# Changing a nanobody against a YlxR family protein

The target is a YlxR family protein from Anaerolineae: MSGPTKRSRRPKHVPQRTCVVCREKTDKRQLTRIVYNDDVGVVVDPTGKLHGRGAYLCRKPTCWQKMAQGTVLDHALRTAIPPETKAELLHHYQTRLAIQPESVTGG

The starting nanobody, numbered sequentially rather than by an antibody scheme: QVQLQESGGGLVQAGGSLRLSCAASGTSFSSYDMGWYRQAPGKQREWVAGISYDGKTNYADFVKGRFTISRDNAKNTVFLQMNSLKPEDTAVYYCNRLRVTPDWARSPWGKGTQVTVSS

Predicted structure:
């Protein structure tokens, strides 16, 4: 006596990704996606909609500093990343992405 | 679409100062993160300084302490105050939107402004 098994419930899972620097796995909404493609080069992908090879970085400042000083991101994106692009990524993180206690916002 | 025009370069003796300007046309300048870049002959273009839409600044290590980036949103202008200039600062200087955001391809490079520092 065999019949179709009851269909499994709709999958419920939280998408998780690994920070390429510290290797910690967390909810991808806590991570920043950086993408490479031929059209735009290496850019931050805040919407997750850009096509291309992607890598994730967590919110820790030390991970972004290590990214800027090394080649972990180059390996993850399979492209050589110019030093100025890494410096721009770090600047973008420090000014737009870091979730630190509020500092003085005026000059 | 943003159009950019750099000015303020020139010939200056080592130890001198220059103030570069970047006039932006078009809409939404106040929402842009902006940067200064430079390219010396035979070298790759390099980022010099950045300023976010809300005025937060960062600098490349080689110019920190000597250069100050600022902006005036009412005039759609970004500035680079360069003090204690060295011959190694000789380059064409460019401004642009921060190039690691997905809209950078719509902001082509301007002609730049030549800075020449003599010893």

All structures and binding outcomes here come from computation, not experiment.

## Round 1: D33L

Problem: What does D33L, in the binder's CDR1, do?

Solution: It is predicted to be strongly deleterious. D33 forms a salt bridge with target R96, whereas the leucine variant cannot be placed reliably. Losing the charge that pairs with the arginine is the likely cause.

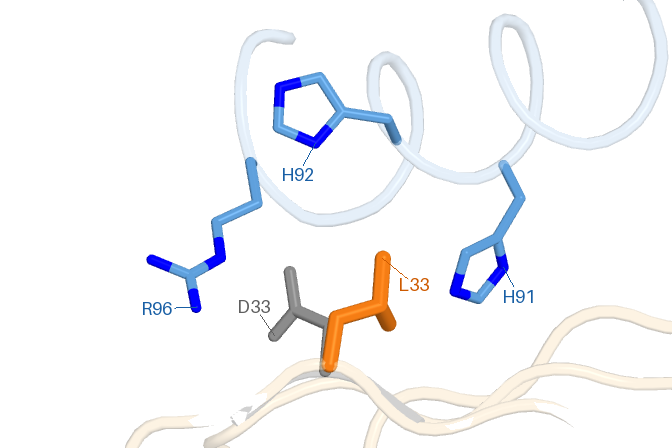
D33L overlaid on the earlier pose near target H91, H92 and R96, with the old side chain gray, the new one orange and target residues blue. Here and below, any dashes link polar atoms that lie close in one sampled model; some don't hold up in repeat predictions, and the text doesn't count them.

## Round 2: K56N

Problem: How does K56N, in CDR2, compare with the start?

Solution: The change is predicted to be neutral and is not kept. Both side chains rest against target T95, so that contact seems not to need a positive charge.

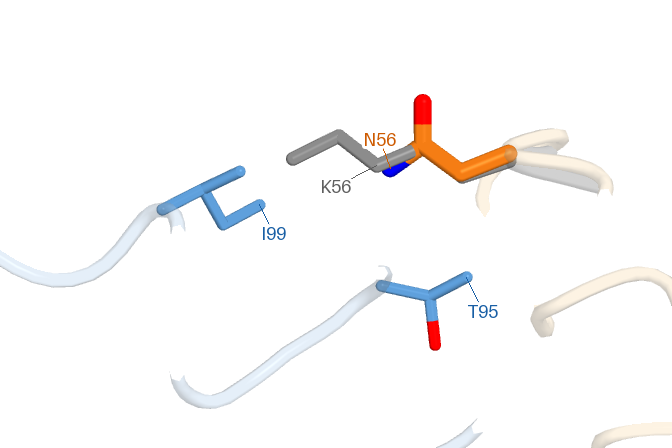
K56N beside target T95 and I99.

## Round 3: G50S

Problem: What happens when G50S adds a small side chain to CDR2?

Solution: The predicted effect is strongly deleterious. G50 only grazes target H91, and with serine no dependable binding pose emerges. Glycine may leave room that even a small side chain would crowd.

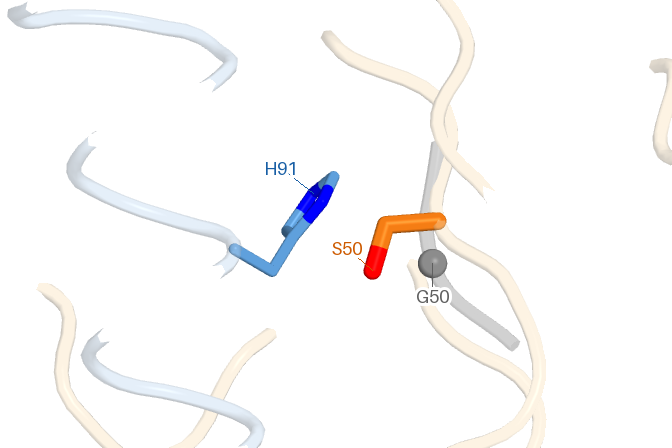
G50S beside target H91.

## Round 4: L98R

Problem: How does CDR3 respond to L98R?

Solution: This is predicted to be deleterious. L98 lies against target E88, H91 and H92, while the variant's placement is uncertain. Arginine could in principle pair with the glutamate, but a compact hydrophobic group probably fits better beside the histidines.

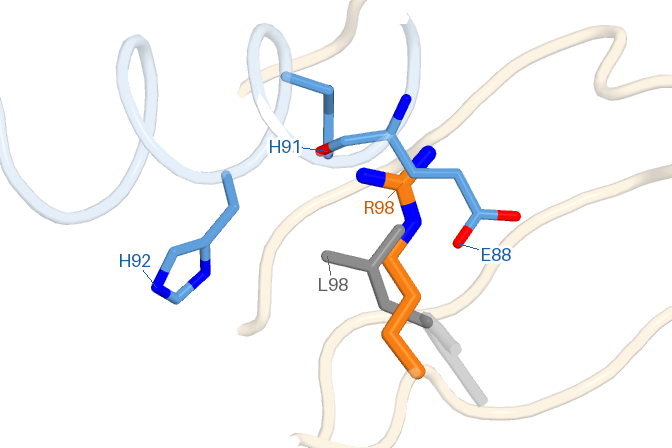
L98R overlaid on the earlier pose, with target E88, H91 and H92.

## Round 5: S52N

Problem: What follows from S52N, a polar exchange in CDR2?

Solution: It is predicted to be strongly deleterious. S52 sits against target T95, and the asparagine variant has no convincing pose. The larger amide may not fit so close to the target helix.

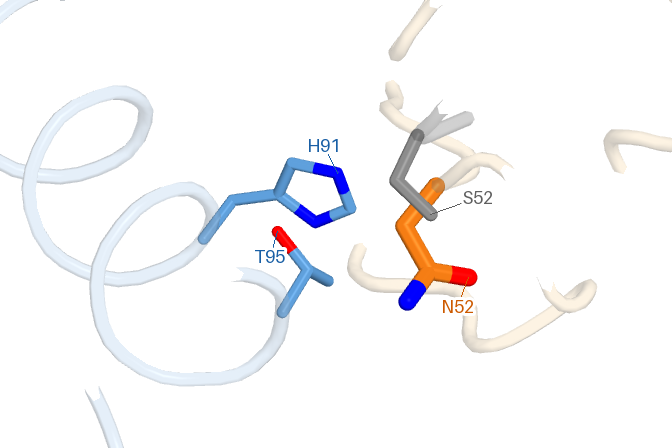
S52N with target H91 and T95.

## Round 6: Y53V

Problem: What comes of replacing a CDR2 aromatic ring through Y53V?

Solution: A deleterious effect is predicted. Y53 leans on target R96, which valine hardly reaches. Hydrogen bonds from the binder's S31 backbone to target R96 and from binder N58 to target H91 also disappear, suggesting that the ring steadies its surroundings in this design.

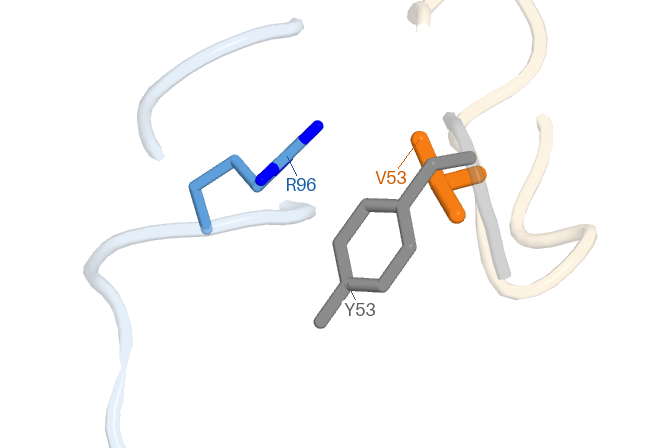
Y53V beside target R96.

## Round 7: N58K

Problem: How does N58K, at the end of CDR2, fare?

Solution: It is predicted to be strongly deleterious. N58 hydrogen-bonds to target H91 and Q94, but lysine leaves the complex poorly defined. A short amide both donates and accepts hydrogen bonds, a role the long cation probably cannot fill.

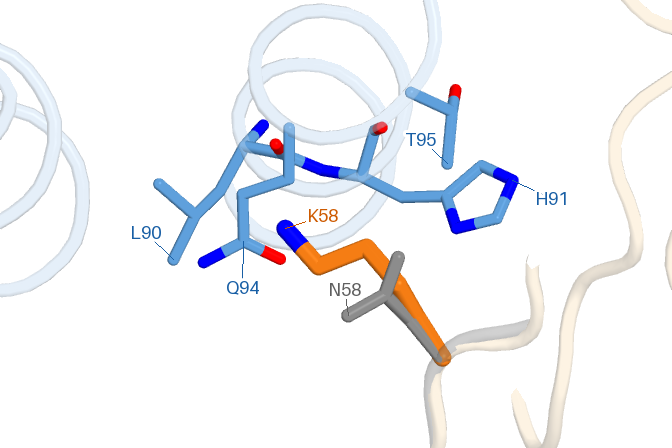
N58K overlaid on the earlier pose, with target H91, Q94 and T95.

## Round 8: V100A

Problem: What does V100A do in CDR3?

Solution: The change is predicted to be deleterious. The V100 backbone hydrogen-bonds to target V44 and E88, and the residue nestles among target E88, L89 and H92. Alanine gives no reliable pose. It could make the same backbone bonds, so lost hydrophobic bulk is the likelier cause.

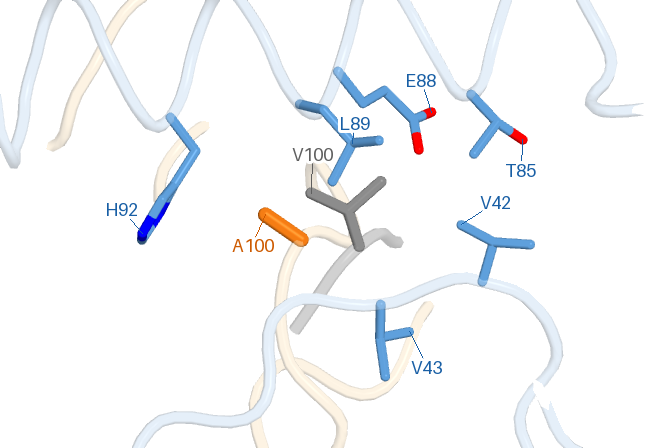
V100A among target E88, L89 and H92.

## Round 9: G50A/S52R/Y53H

Problem: What is the joint effect of G50A/S52R/Y53H in CDR2?

Solution: Together they are predicted to be strongly deleterious. The original residues meet target H91 (lightly), T95 and R96, respectively, and the variant cannot be positioned with confidence. Crowding at binder positions 50 and 52 would fit earlier rounds, but no single change can be blamed.

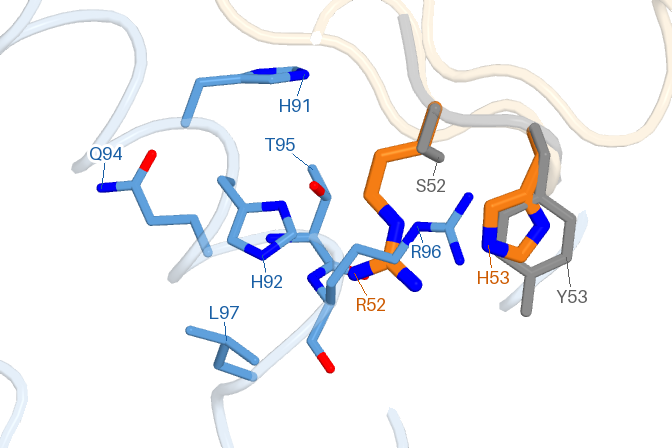
S52R/Y53H overlaid on the earlier pose, with target H91, T95 and R96.

## Round 10: V100P

Problem: What happens when V100P stiffens CDR3?

Solution: The prediction is strongly deleterious. V100 pairs backbone to backbone with target V44, whereas the proline variant has no trustworthy pose. Proline lacks an amide hydrogen and restricts the chain, either of which could disrupt that pairing.

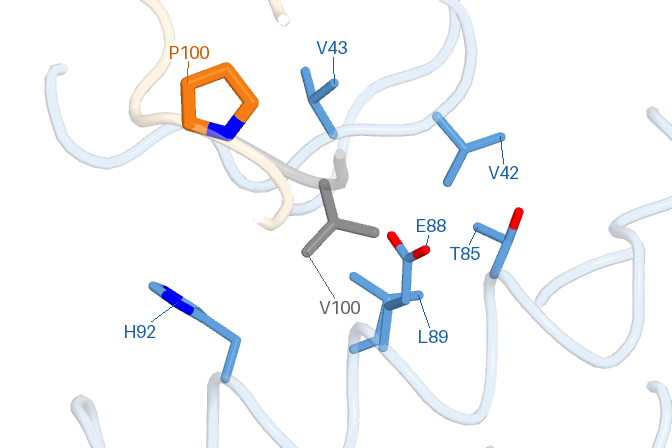
V100P overlaid on the earlier pose, with target V43, E88, L89 and H92.

## Round 11: Y53N/R99K/V100I

Problem: How does Y53N/R99K/V100I, spanning CDR2 and CDR3, compare with the start?

Solution: The combination is predicted to be beneficial and becomes the running best. I100 keeps the backbone bond to target V44 and packs against target V44 and H92, without valine's contacts to target E88 and L89. K99 trades arginine's backbone bond to target E88 for a hydrogen bond to the target V40 backbone and contact with target V43.

N53 only brushes target R96, and binder S31 loses its bond there, while binder D33 gains one to target H91. A better CDR3 fit may outweigh the lost ring, but this round cannot separate the changes.

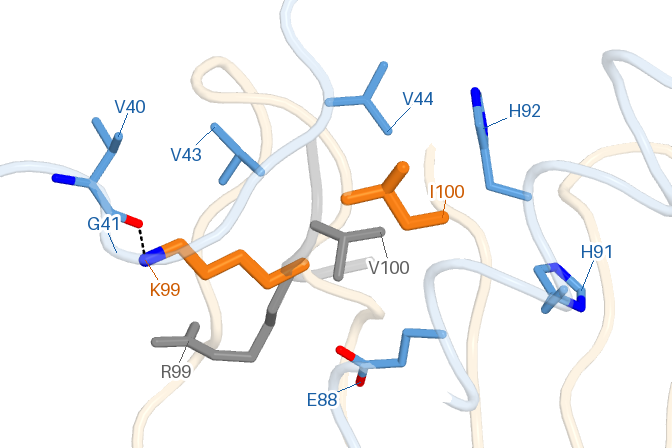
R99K/V100I with target V40, V43, V44, E88 and H92.

## Round 12: G50R/S52G/P102V

Problem: What does G50R/S52G/P102V, across CDR2 and CDR3, do to the running best?

Solution: It is predicted to be strongly deleterious. Beforehand, binder G50 skims target H91, binder S52 meets target T95, and binder P102 rests on target V43 and L50. Afterwards, the pose is uncertain. Arginine replacing glycine is a plausible culprit, though the other changes may contribute.

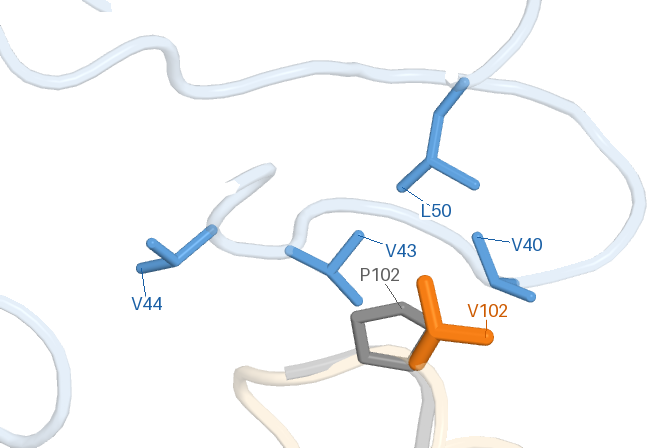
P102V with target V40, V43, V44 and L50.

## Round 13: D33W

Problem: How does CDR1 take to a large aromatic, D33W?

Solution: A strongly deleterious effect is predicted. D33 now bonds to target H91 as well as pairing with target R96, and tryptophan yields no credible pose. As with leucine, the result suggests a need for a small acidic group.

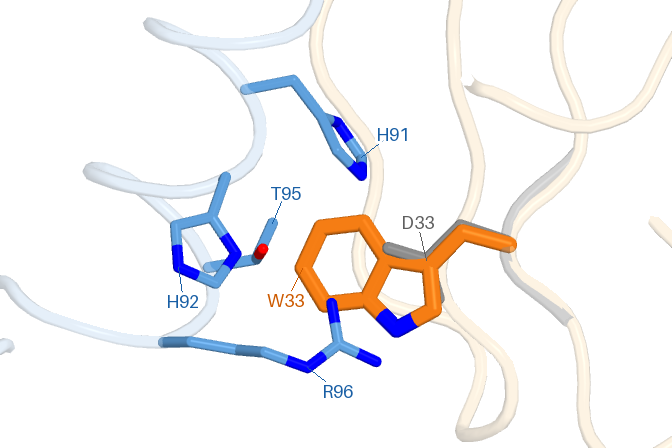
D33W overlaid on the earlier pose, with target H91, H92, T95 and R96.

## Round 14: T101Y

Problem: How does CDR3 take to a large aromatic, T101Y?

Solution: The change is predicted to be beneficial and is carried forward. T101 scarcely reaches target V43, V44 and P46. Tyrosine lies against target V44, P46 and H92 and hydrogen-bonds to that histidine. Its reach apparently outweighs the loss of packing between binder Y37 and target E88, and between binder W47 and target E84.

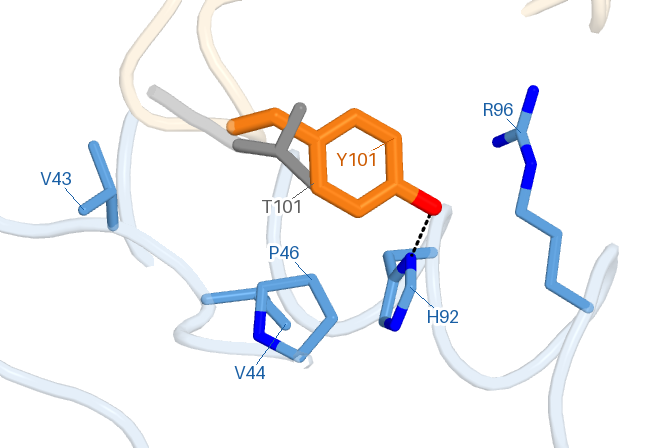
T101Y with target V43, V44, P46 and H92.

## Round 15: K56I

Problem: What results when K56I makes this CDR2 position hydrophobic?

Solution: It is predicted to be neutral, and lysine stays. Isoleucine contacts target T95 just as lysine and asparagine do, which points to a tolerant position.

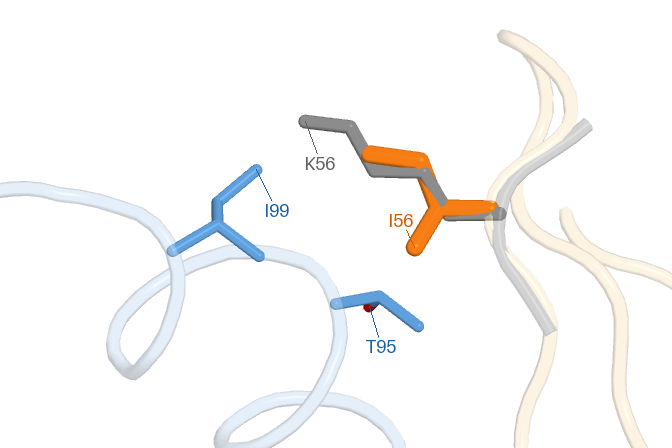
K56I beside target T95 and I99.

## Round 16: K56I/L98G/Y101H

Problem: How does K56I/L98G/Y101H, in CDR2 and CDR3, fare?

Solution: The set is predicted to be strongly deleterious. In the running best, these positions contact target T95, target E88 and H91, and target V44, P46 and H92, respectively. The variant has no dependable placement. Since K56I alone is neutral, shrinking one or both CDR3 side chains probably does the damage.

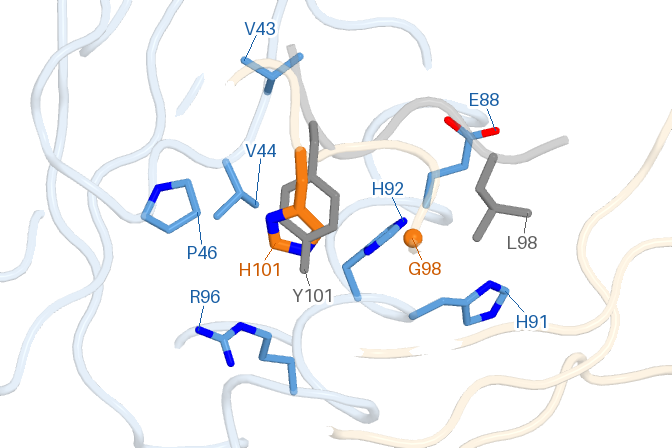
L98G/Y101H with target V44, P46, E88, H91 and H92.

## Round 17: D103E

Problem: What does lengthening a CDR3 acid through D103E do?

Solution: It is predicted to be beneficial and joins the running best. Neither residue makes steady contact with the target, so direct contacts do not explain the gain.

Elsewhere, binder Y37 regains packing on target E88, the binder's I100 backbone bonds to that glutamate, and binder K56 bonds to the target T95 backbone. Binder D33 and K99 lose their hydrogen bonds to target H91 and V40, respectively, and binder I100 stops packing against target V44.

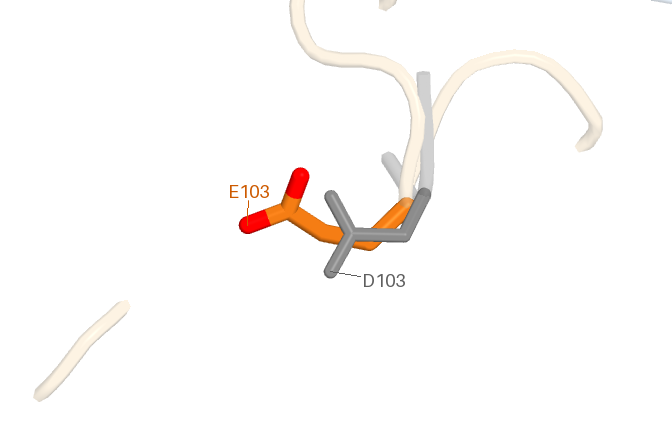
D103E, with no target residue near enough to draw.

## Round 18: I51L

Problem: What is the effect of I51L, which moves a side-chain branch in CDR2?

Solution: The prediction is neutral, and the change is not kept. Both residues only graze target H91, and renewed contact between binder W47 and target E84 brings no evident advantage.

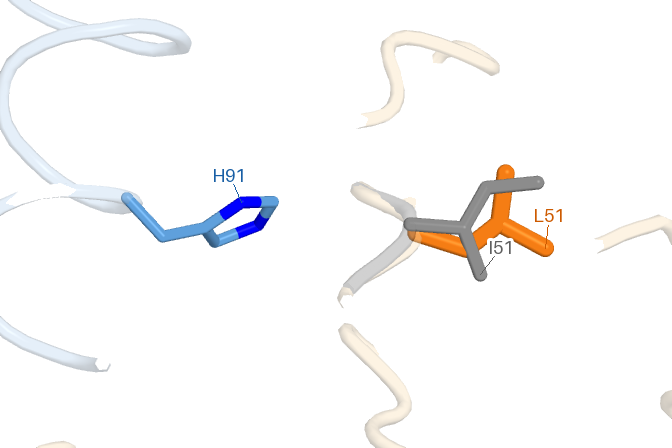
I51L beside target H91.

## Round 19: I100V

Problem: What happens when I100V restores the starting residue in CDR3?

Solution: The reversal is predicted to be strongly deleterious. Valine keeps the backbone pairing with target V44 and packs against target V44, E88 and H92, but loses contact with target L89 and the backbone bond to target E88. Binder A105 also leaves target V40.

A new bond from binder N53 to target R96 and packing of binder Y101 on target V44 and P46 do not compensate. This round isolates isoleucine's value in the running best, where its extra carbon probably fills the site better.

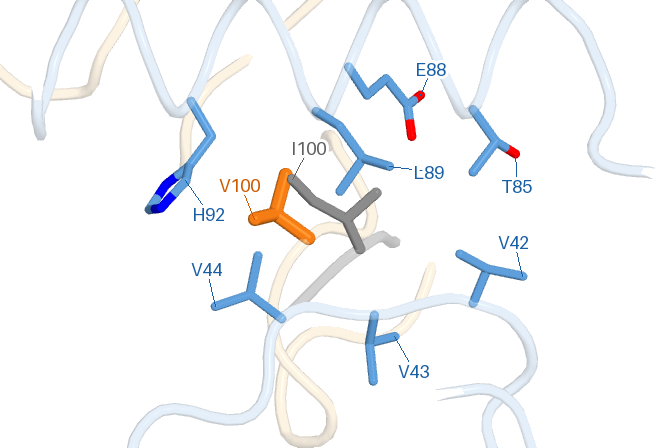
I100V among target V44, E88, L89 and H92.

## The final design

The overall best carries Y53N/R99K/V100I/T101Y/D103E, a set predicted to be strongly beneficial relative to the start, with a confidently modelled interface.

Its sequence is: QVQLQESGGGLVQAGGSLRLSCAASGTSFSSYDMGWYRQAPGKQREWVAGISNDGKTNYADFVKGRFTISRDNAKNTVFLQMNSLKPEDTAVYYCNRLKIYPEWARSPWGKGTQVTVSS

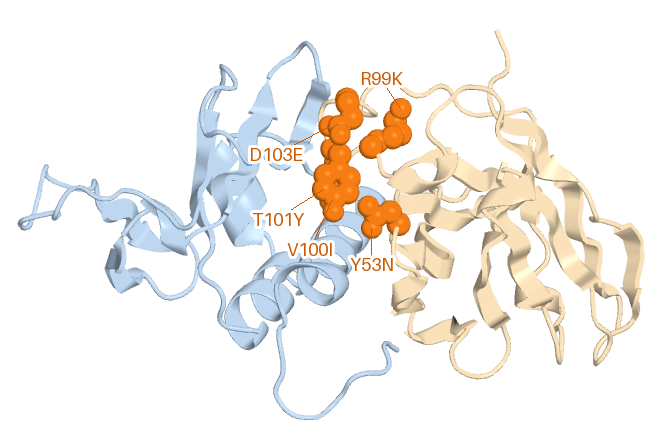
The final complex, with the target pale blue, the binder pale orange and side chains that differ from the start as orange spheres.

## What this target wants from a binder

The predictions favor a CDR3 that bridges the target's strand at V43 and V44 and its helix around E88 to H92. On the binder, that means leucine at 98, isoleucine at 100 with its backbone free to pair with target V44, and tyrosine at 101 to reach target H92. Glutamate is favored over aspartate at binder position 103, for unclear reasons.

Along the helix, they favor an acid at binder position 33 facing target R96, an amide at binder position 58 for target H91 and Q94, and the binder's small G50 and S52. Binder framework residues Y37 and W47 also cover this helix, and binder R106 pairs with target D39, though none of these is varied. Binder positions 51 and 56 tolerate the single changes tried.

The predictions argue against making binder position 33 hydrophobic, enlarging 50 or 52, placing long cations at 58 or 98, and shortening 100 or replacing it with proline.